The target is a bacterial transcriptional regulator of the PadR family. Its site is a largely helical surface of aromatic and aliphatic side chains, bordered by a cluster of histidines and a loop with exposed backbone.

Target sequence: MDNKVLRKLFLGFIQIHILHHAKEEEIYGTWMLEELREHGYEISAGTLYPILHSMEKDKLLDKKEVNVDGKIRKYYSITNKGESVLNEARAKAYELFKEIN

The binder is a nanobody of 116 residues, numbered sequentially and not by an antibody scheme.

Starting sequence: QLQLVESGGGLVQAGGSLRLSCTASGSTSFMGWFRQGPGKEREFVAVIEGELMLTYYVDSVKGRFTISRDNAKNTLYLQMNSLKSEDTAVYYCAAIRFSLNSKLYWGKGTRVTVSS

A model of the two together, with the target as the first chain:
């Protein structure tokens, strides 16, 4: 079994899911965490939140901070660059699935 | 840990149809079908992603096979229409639970024989 292929698929599809949902509406960390877990992606906040931060730093997402009941919540939405990456990433991620033996 | 149980295989005449099922003992990120024909290596057939329901098929089955899943029942389906003798194989259900240490699970397979 090639765990490298499975890890690449995991990271790729985490980013694909983030971009997909951020294209349709603004998202936030705890919501995204629960959505992924419901569909069989076992991911921690300690893994997901750095990914969101990195994607914002790379200009794939825009971040907006909003006060919700006295707490700052970080909302993310997709950028034009993020949309381009989403289109390319879907094809590449599915090619990796074929390498599973 | 995760168990996959296939059903629906059998003997069918060319041009006929079969529906395969695979029930998983828990949730999965991806479920898919692979097959191994006589004297051949196991090959990819189709895959479906559990949230976005995105599908991908090997070219030889496009238009004839349909993959689907029911997440409430943790069940994967493969509807096989217009069957050909080259579709004769043992069909294996496969599933992925994604994490930092993602695991790939296989069923024991269900045999499909297409006679002319």
């Amino acid at each position: 079994m090639d765990n490298k292929v499975l890890r690449k698929l995991f990271l790729g599809f985490i980013q694909i899911h983030i971009l997909h949902h951020a294209k349709e509406e603004e998202i936030y960390g705890t919501w995204m965490l629960e959505e992924l877990r419901e569909h069989g992606y076992e991911i921690s906040a300690g893994t997901l939140y750095p990914i969101l931060h990195s994607m914002e730093k790379d200009k794939l997402l825009d971040k907006k901070e909003v006060n919700v009941d006295g707490k700052i919540r970080k909302y993310y939405s997709i950028t034009n660059k993020g949309e381009s990456v989403l289109n390319e990433a879907r094809a590449k991620a599915y090619e990796l699935f074929k390498e599973i033996n | 840990q995760l168990q996959l149980v296939e059903s629906g295989g059998g003997l069918v005449q060319a041009g006929g149809s079969l529906r395969l099922s695979c029930t998983a003992s828990g949730s999965t990120s991806f479920m898919g079908w692979f097959r191994q024909g006589p004297g051949k290596e196991r090959e990819f057939v189709a895959v479906i992603e559990g949230e976005l329901m995105l599908t991908y098929y090997v070219d030889s089955v496009k238009g004839r096979f349909t993959i689907s899943r029911d997440n409430a029942k943790n069940t994967l389906y493969l509807q096989m229409n217009s069957l050909k003798s080259e579709d004769t194989a043992v069909y294996y259900c496969a599933a992925i639970r994604f994490s930092l240490n993602s695991k790939l699970y296989w069923g024991k397979g269900t045999r499909v024989t297409v006679s002319s």

Every structure and outcome here is computed; none is measured. In the starting model, binder Phe30 and Val47 rest against target Tyr94 and Phe97. The binder's second recognition loop, CDR2, meets target His17, His20 and His21, while its CDR3 runs beside the target loop from Gly40 to Glu42. Each mutant is made from the current lead, the best design so far, and compared with it.

## Mutant 1: G50S, E51S and F98S

Against the target, the G50S, E51S and F98S form is predicted to perform better than the starting design, and it becomes the current lead. In CDR2, Ser50 and Ser51 both hydrogen-bond to target His39. Removing Glu51 sacrifices bonds to target His17 and His21 but takes a negative charge away from target Glu35. In CDR3, Ser98 loses the phenyl ring's packing with target Leu9 and Phe10 yet keeps the backbone pairing with Glu42. No single substitution can be credited.

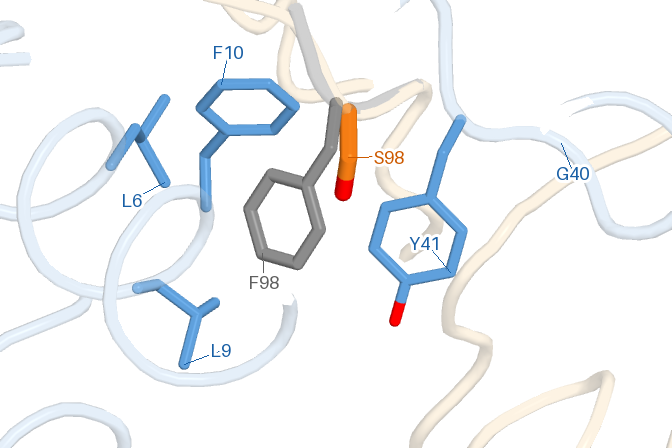
F98S near target Leu9, Phe10 and Tyr41, with the old side chain gray, the new one orange and target residues blue. Throughout, dashed lines are the polar contacts of just the one model drawn; only those that persist from model to model count as bonds in the text.

## Mutant 2: F30W and S98M

The model says that F30W with S98M leaves the interface about as strong as before, so neither is kept. In CDR1, Trp30 preserves contact with target Phe13 and Phe97 and adds a hydrogen bond to Tyr41. Binder Met98 reaches target Leu9, Phe10 and Phe13. Losses elsewhere, including binder Glu49's packing with target Phe13, may offset these gains.

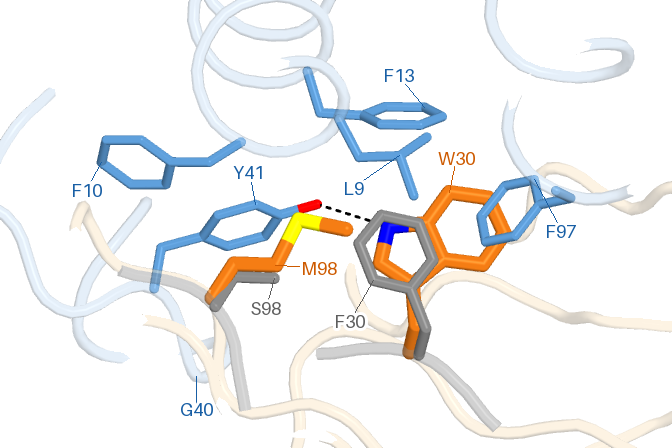
F30W and S98M among target Leu9, Phe10, Phe13, Tyr41 and Phe97.

## Mutant 3: L100W

When it comes to L100W, predicted binding gets far worse, and the lead stands. Leu100 in CDR3 lies against target Phe10, whereas the tryptophan mutant cannot be placed reliably on the target. The indole may be too bulky for a space that accommodates leucine.

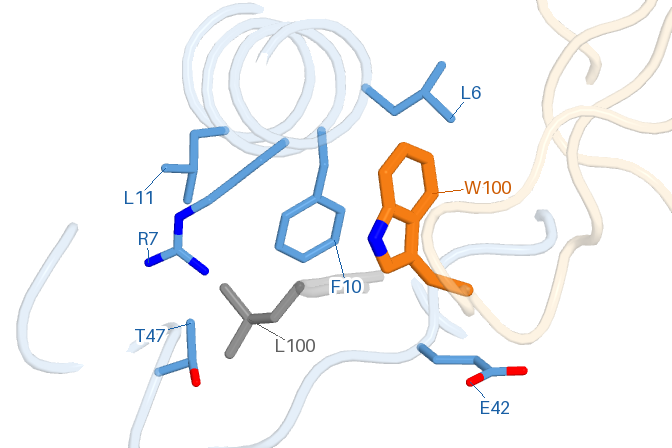
L100W laid onto the earlier design's pose, near target Arg7, Phe10 and Thr47.

## Mutant 4: S51V, L52A and R97Q

The computed effect of S51V, L52A and R97Q on binding is strongly negative, and they are discarded. No dependable complex emerges. Valine cannot reproduce binder Ser51's hydrogen bond to target His39, and alanine offers less surface than binder Leu52 to target His17 and His20. Binder Arg97 only grazes target Gly40 in the lead, but its replacement may also contribute.

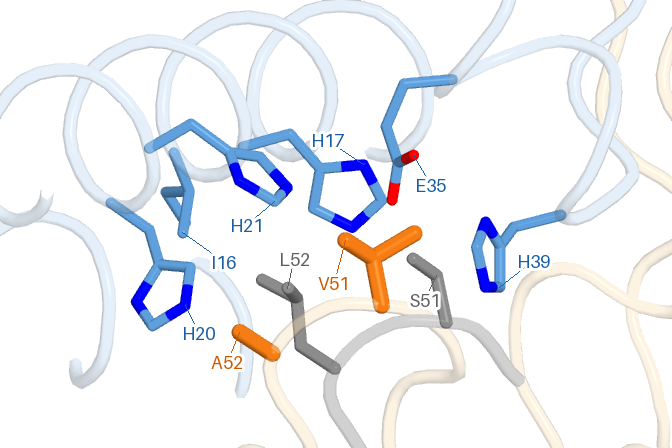
S51V and L52A beside target His17, His20 and His39.

## Mutant 5: L100Y and S102L

In the prediction, L100Y with S102L renders the binder much less sticky toward the target, and the lead is unchanged. Binder Leu100 and Ser102 sit against target Phe10 and Leu6, respectively. Enlarging both may crowd CDR3 against that helix, although the mutant's placement is too uncertain to show it.

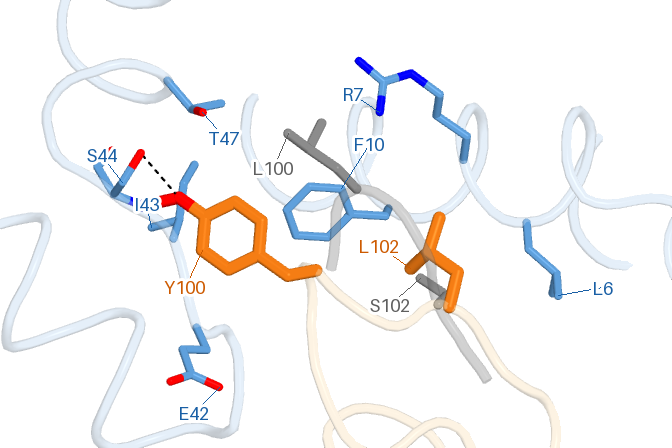
L100Y and S102L near target Leu6, Arg7 and Phe10.

## Mutant 6: S99G

The S99G form is predicted to perform far worse than the current lead and is dropped. Binder Ser99 only brushes target Phe10 and Glu42, so its contacts do not explain why the mutant lacks a convincing bound arrangement. Glycine's flexibility may unsettle CDR3.

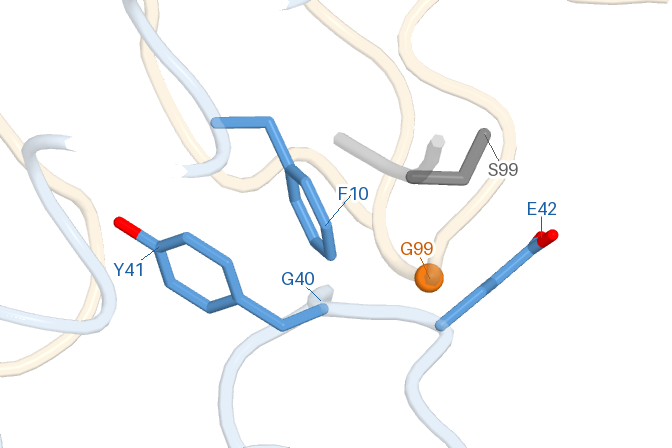
S99G overlaid on the earlier design's pose, with target Phe10 and Glu42.

## Mutant 7: V47D, L100I and N101D

The model says that V47D, L100I and N101D greatly weaken the interface, and none is retained. With no trustworthy complex, the reasons are conjectural. Binder Asp47 would put a charge where valine meets target Phe97, and burying an unpaired carboxylate is costly. Binder Ile100 changes the branching next to target Phe10, while the original binder Asn101 has no consistent partner on the target.

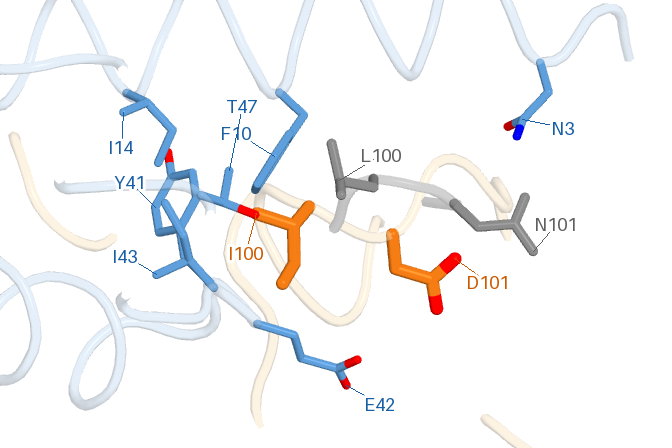
L100I and N101D superimposed on the earlier design's pose, near target Asn3, Phe10 and Thr47.

## Mutant 8: S99L

With S99L, predicted binding gets far worse, so serine stays. Its light contact with target Phe10 and Glu42 gives way to an uncertain binding mode. Since both glycine and leucine fare badly, binder position 99 may need a small polar side chain to hold the loop's shape.

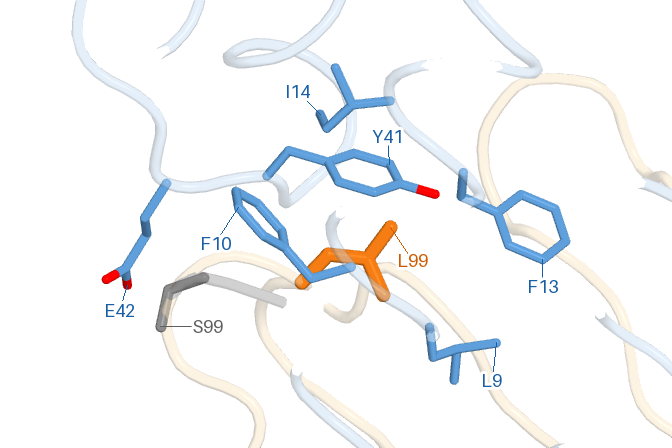
S99L laid onto the earlier design's pose, beside target Phe10, Tyr41 and Glu42.

## Mutant 9: S51E and M53G

The predicted effect of S51E and M53G on binding is positive, and both enter the current lead. The restored binder Glu51 again hydrogen-bonds to target His17 and His21, despite the nearby like charge of Glu35. Binder position 53 makes no lasting contact as either residue, though glycine could ease the CDR2 turn. Elsewhere, binder Tyr56 and Ser98 gain hydrogen bonds to the backbones of target Arg90 and Gly40, respectively. Either substitution could be responsible.

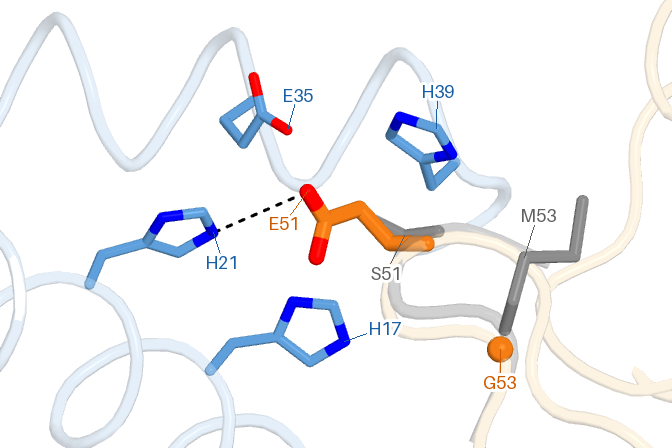
S51E and M53G with target His17, His21, Glu35 and His39.

## Mutant 10: F30H and S98K

As modelled, F30H and S98K make the binder far less adherent, and they are set aside. In the lead, binder Phe30 lies against target Phe13 and Phe97, and binder Ser98 against target Phe10 and Tyr41. The mutant has no well-defined placement, perhaps because a polar imidazole and a charged lysine are costly to bury among these rings.

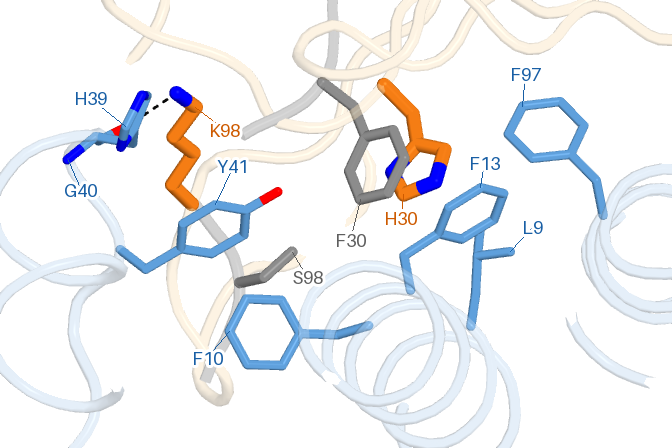
F30H and S98K among target Phe10, Phe13, Tyr41 and Phe97.

## Mutant 11: V47L, Y56W and L100W

Against the target, the V47L, Y56W and L100W form is expected to perform far worse than the current lead, which stands. No reliable complex is obtained. Binder Val47 touches target Phe97, and binder Tyr56 nestles among target Phe13, Ala93, Tyr94 and Phe97, where larger residues may not fit. However, L100W is damaging alone in mutant 3, so the other two cannot be judged.

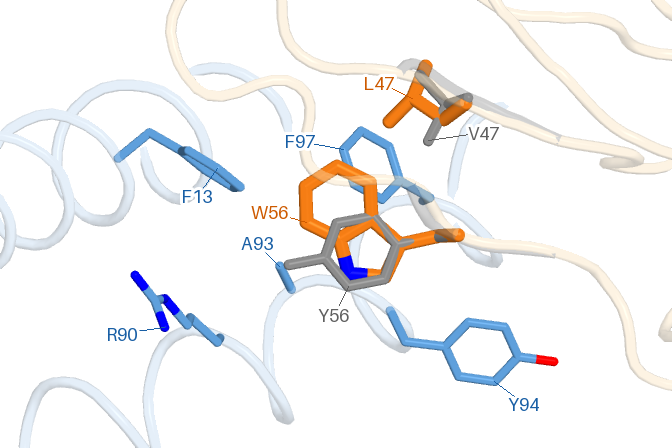
V47L and Y56W overlaid on the earlier design's pose, near target Phe13, Arg90, Tyr94 and Phe97.

## Mutant 12: S98M and S102A

According to the model, S98M with S102A weakens the interface, and both serines remain. Binder Met98 adds contact with target Leu9 and preserves the backbone pairing, while binder Ala102 still meets target Leu6. Binder Phe44 loses touch with target Lys98, but these small changes do not clearly explain the decline.

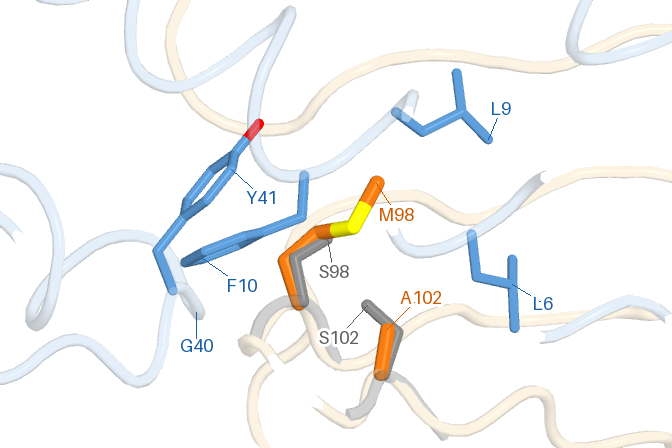
S98M and S102A near target Leu6, Leu9, Phe10 and Tyr41.

## Mutant 13: L54W

When it comes to L54W, predicted binding gets better, and this mutant becomes the current lead. At the end of CDR2, Leu54 contacts target Phe13 and Arg90. Tryptophan keeps both and extends to target Ile16 and Leu86, suggesting that its broad ring fills a nonpolar recess between helices. Nearby, binder Tyr56 gains packing with target Arg90, and the backbone of binder Tyr57 hydrogen-bonds to target Tyr94.

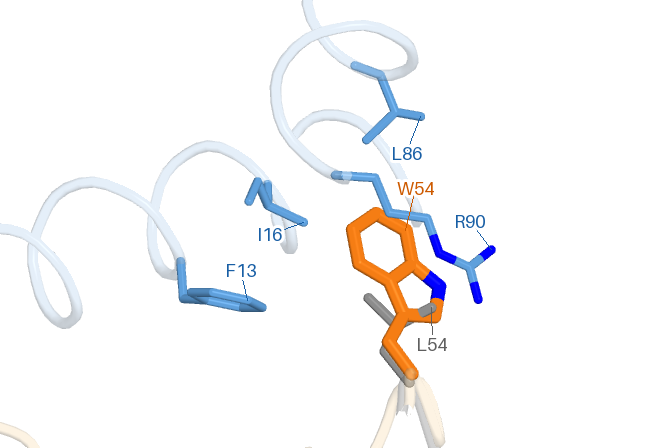
L54W with target Phe13, Ile16, Leu86 and Arg90.

## Mutant 14: S29L, F30V and I96L

The modelled effect of S29L, F30V and I96L on binding is sharply negative, and none is carried forward. Binder position 29 exchanges target Gly40 for Phe10, and position 96 exchanges target Leu6 for Leu9. Binder Val30 still touches target Phe13 and Phe97, but without an aromatic face. Binder Ser50 and Tyr56 lose their hydrogen bonds to the target backbone, which suggests that the whole nanobody shifts.

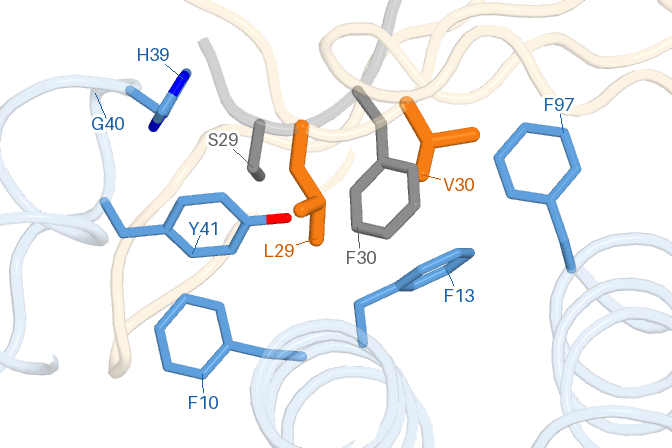
S29L and F30V beside target Phe10, Phe13, Tyr41 and Phe97.

## Mutant 15: E51S

In the calculation, E51S leaves the binder about as sticky as before, and the lead keeps glutamate. Binder Ser51 retains contact with target His39 but gives up the hydrogen bonds to His17 and His21. Relief of repulsion from target Glu35 may compensate. This hints that M53G matters to the gain in mutant 9, although it is never tested alone.

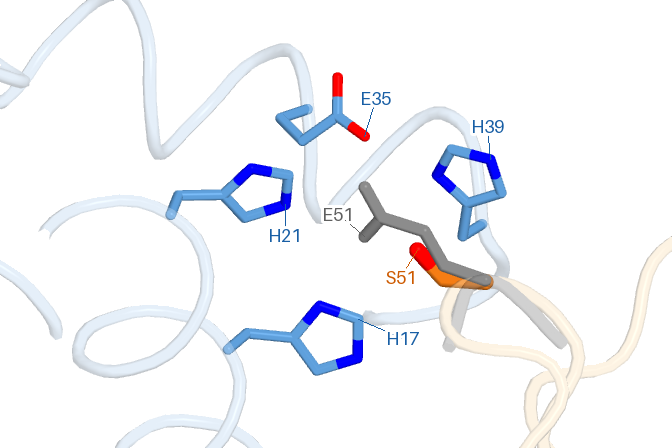
E51S near target His17, His21, Glu35 and His39.

## Mutant 16: W54Q and S99I

The W54Q and S99I form is predicted to perform far worse than the current lead and is rejected. Its position on the target is unresolved. Glutamine probably cannot replace binder Trp54's packing with target Phe13, Ile16 and Leu86. Isoleucine also removes binder Ser99, which now rests on target Glu42 and whose earlier replacements both fare badly.

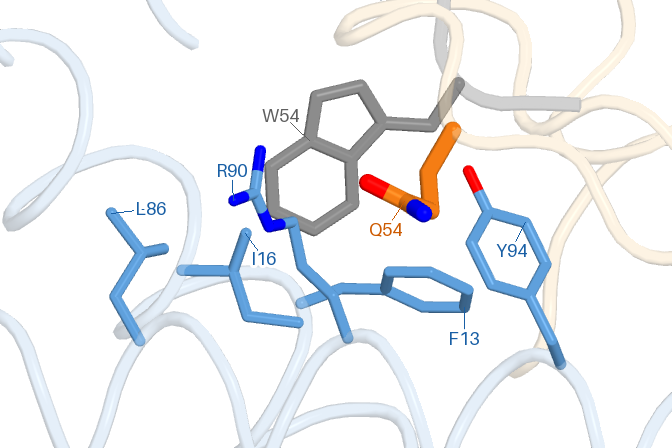
W54Q among target Phe13, Ile16, Leu86 and Arg90.

## Mutant 17: S29F and L100D

The model says that S29F with L100D severely weakens the interface, so the lead stands. Binder Phe29 adds contact with target Phe10, but binder Asp100 disengages, losing leucine's packing with that ring and its backbone hydrogen bond to target Arg7. A carboxylate's preference for water is a plausible cause, though S29F may share the blame.

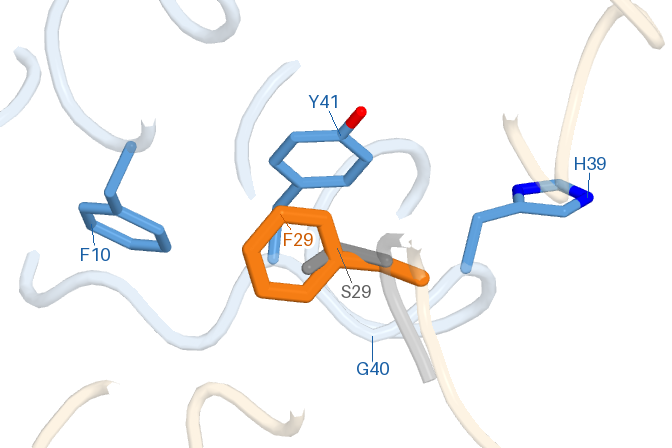
S29F beside target Phe10, Gly40 and Tyr41.

## Mutant 18: W54L and S98L

With W54L and S98L, predicted binding gets worse, and neither is adopted. Binder Leu54 only skims target Phe13, Ile16 and Arg90 and no longer reaches Leu86. Binder Leu98 gains target Leu9 but loses the backbone bond to Gly40. The decline is consistent with undoing L54W, although S98L may add to it.

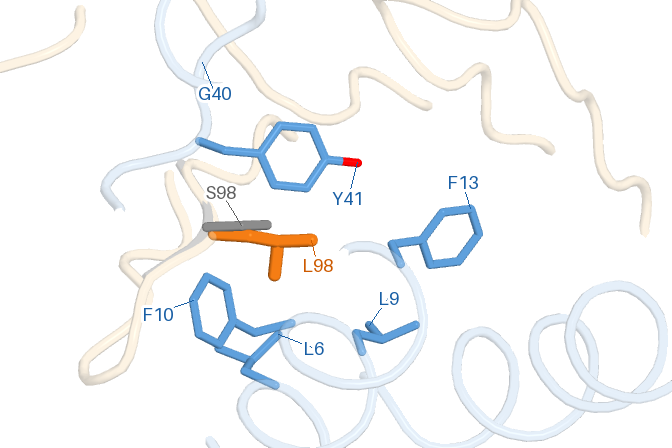
S98L near target Leu9, Phe10, Gly40 and Tyr41.

## What the target wants from a binder

The best design is mutant 13, which differs from the start by G50S, M53G, L54W and F98S. It is predicted to bind far better than the starting nanobody, with moderate confidence in the modelled interface.

Final sequence: QLQLVESGGGLVQAGGSLRLSCTASGSTSFMGWFRQGPGKEREFVAVIESELGWTYYVDSVKGRFTISRDNAKNTLYLQMNSLKSEDTAVYYCAAIRSSLNSKLYWGKGTRVTVSS

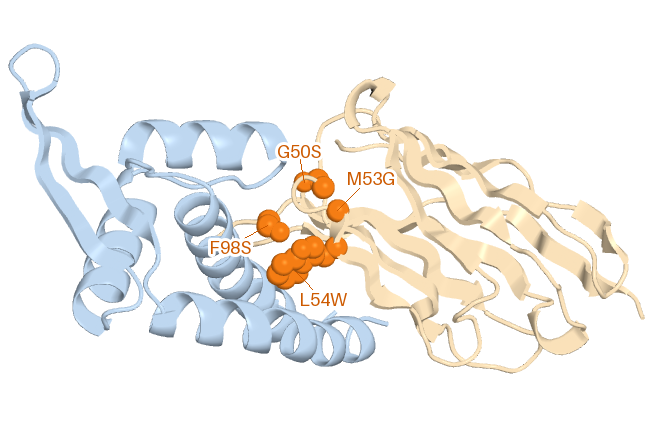
The whole final complex, with the target pale blue, the binder pale orange and the side chains that differ from the start as orange spheres.

The predictions favor a hydrophobic core in which binder Phe30, Phe44, Val47 and Tyr56 together cover target Phe13, Tyr94 and Phe97. Beside it, a large aromatic residue at binder position 54 reaches target Ile16 and Leu86; this is the only gain traced to a single substitution. At the histidine edge, the models favor hydrogen-bonding side chains such as binder Glu49 and Ser50, with Leu52 providing packing. Binder position 51 accepts glutamate or serine, and the best design has glycine at 53.

In CDR3, the predictions favor backbone pairing between binder position 98 and target Gly40 and Glu42, for which serine suffices. They also favor keeping binder Ser99, with Leu100 against target Phe10 and Ile96 and Ser102 against target Leu6. They argue against glycine or leucine at binder position 99 and tryptophan at 100 and, less directly, against charges placed on the target's aromatic rings. Extra contacts alone do not ensure better predicted binding, and a residue that scarcely meets the target may still be hard to replace.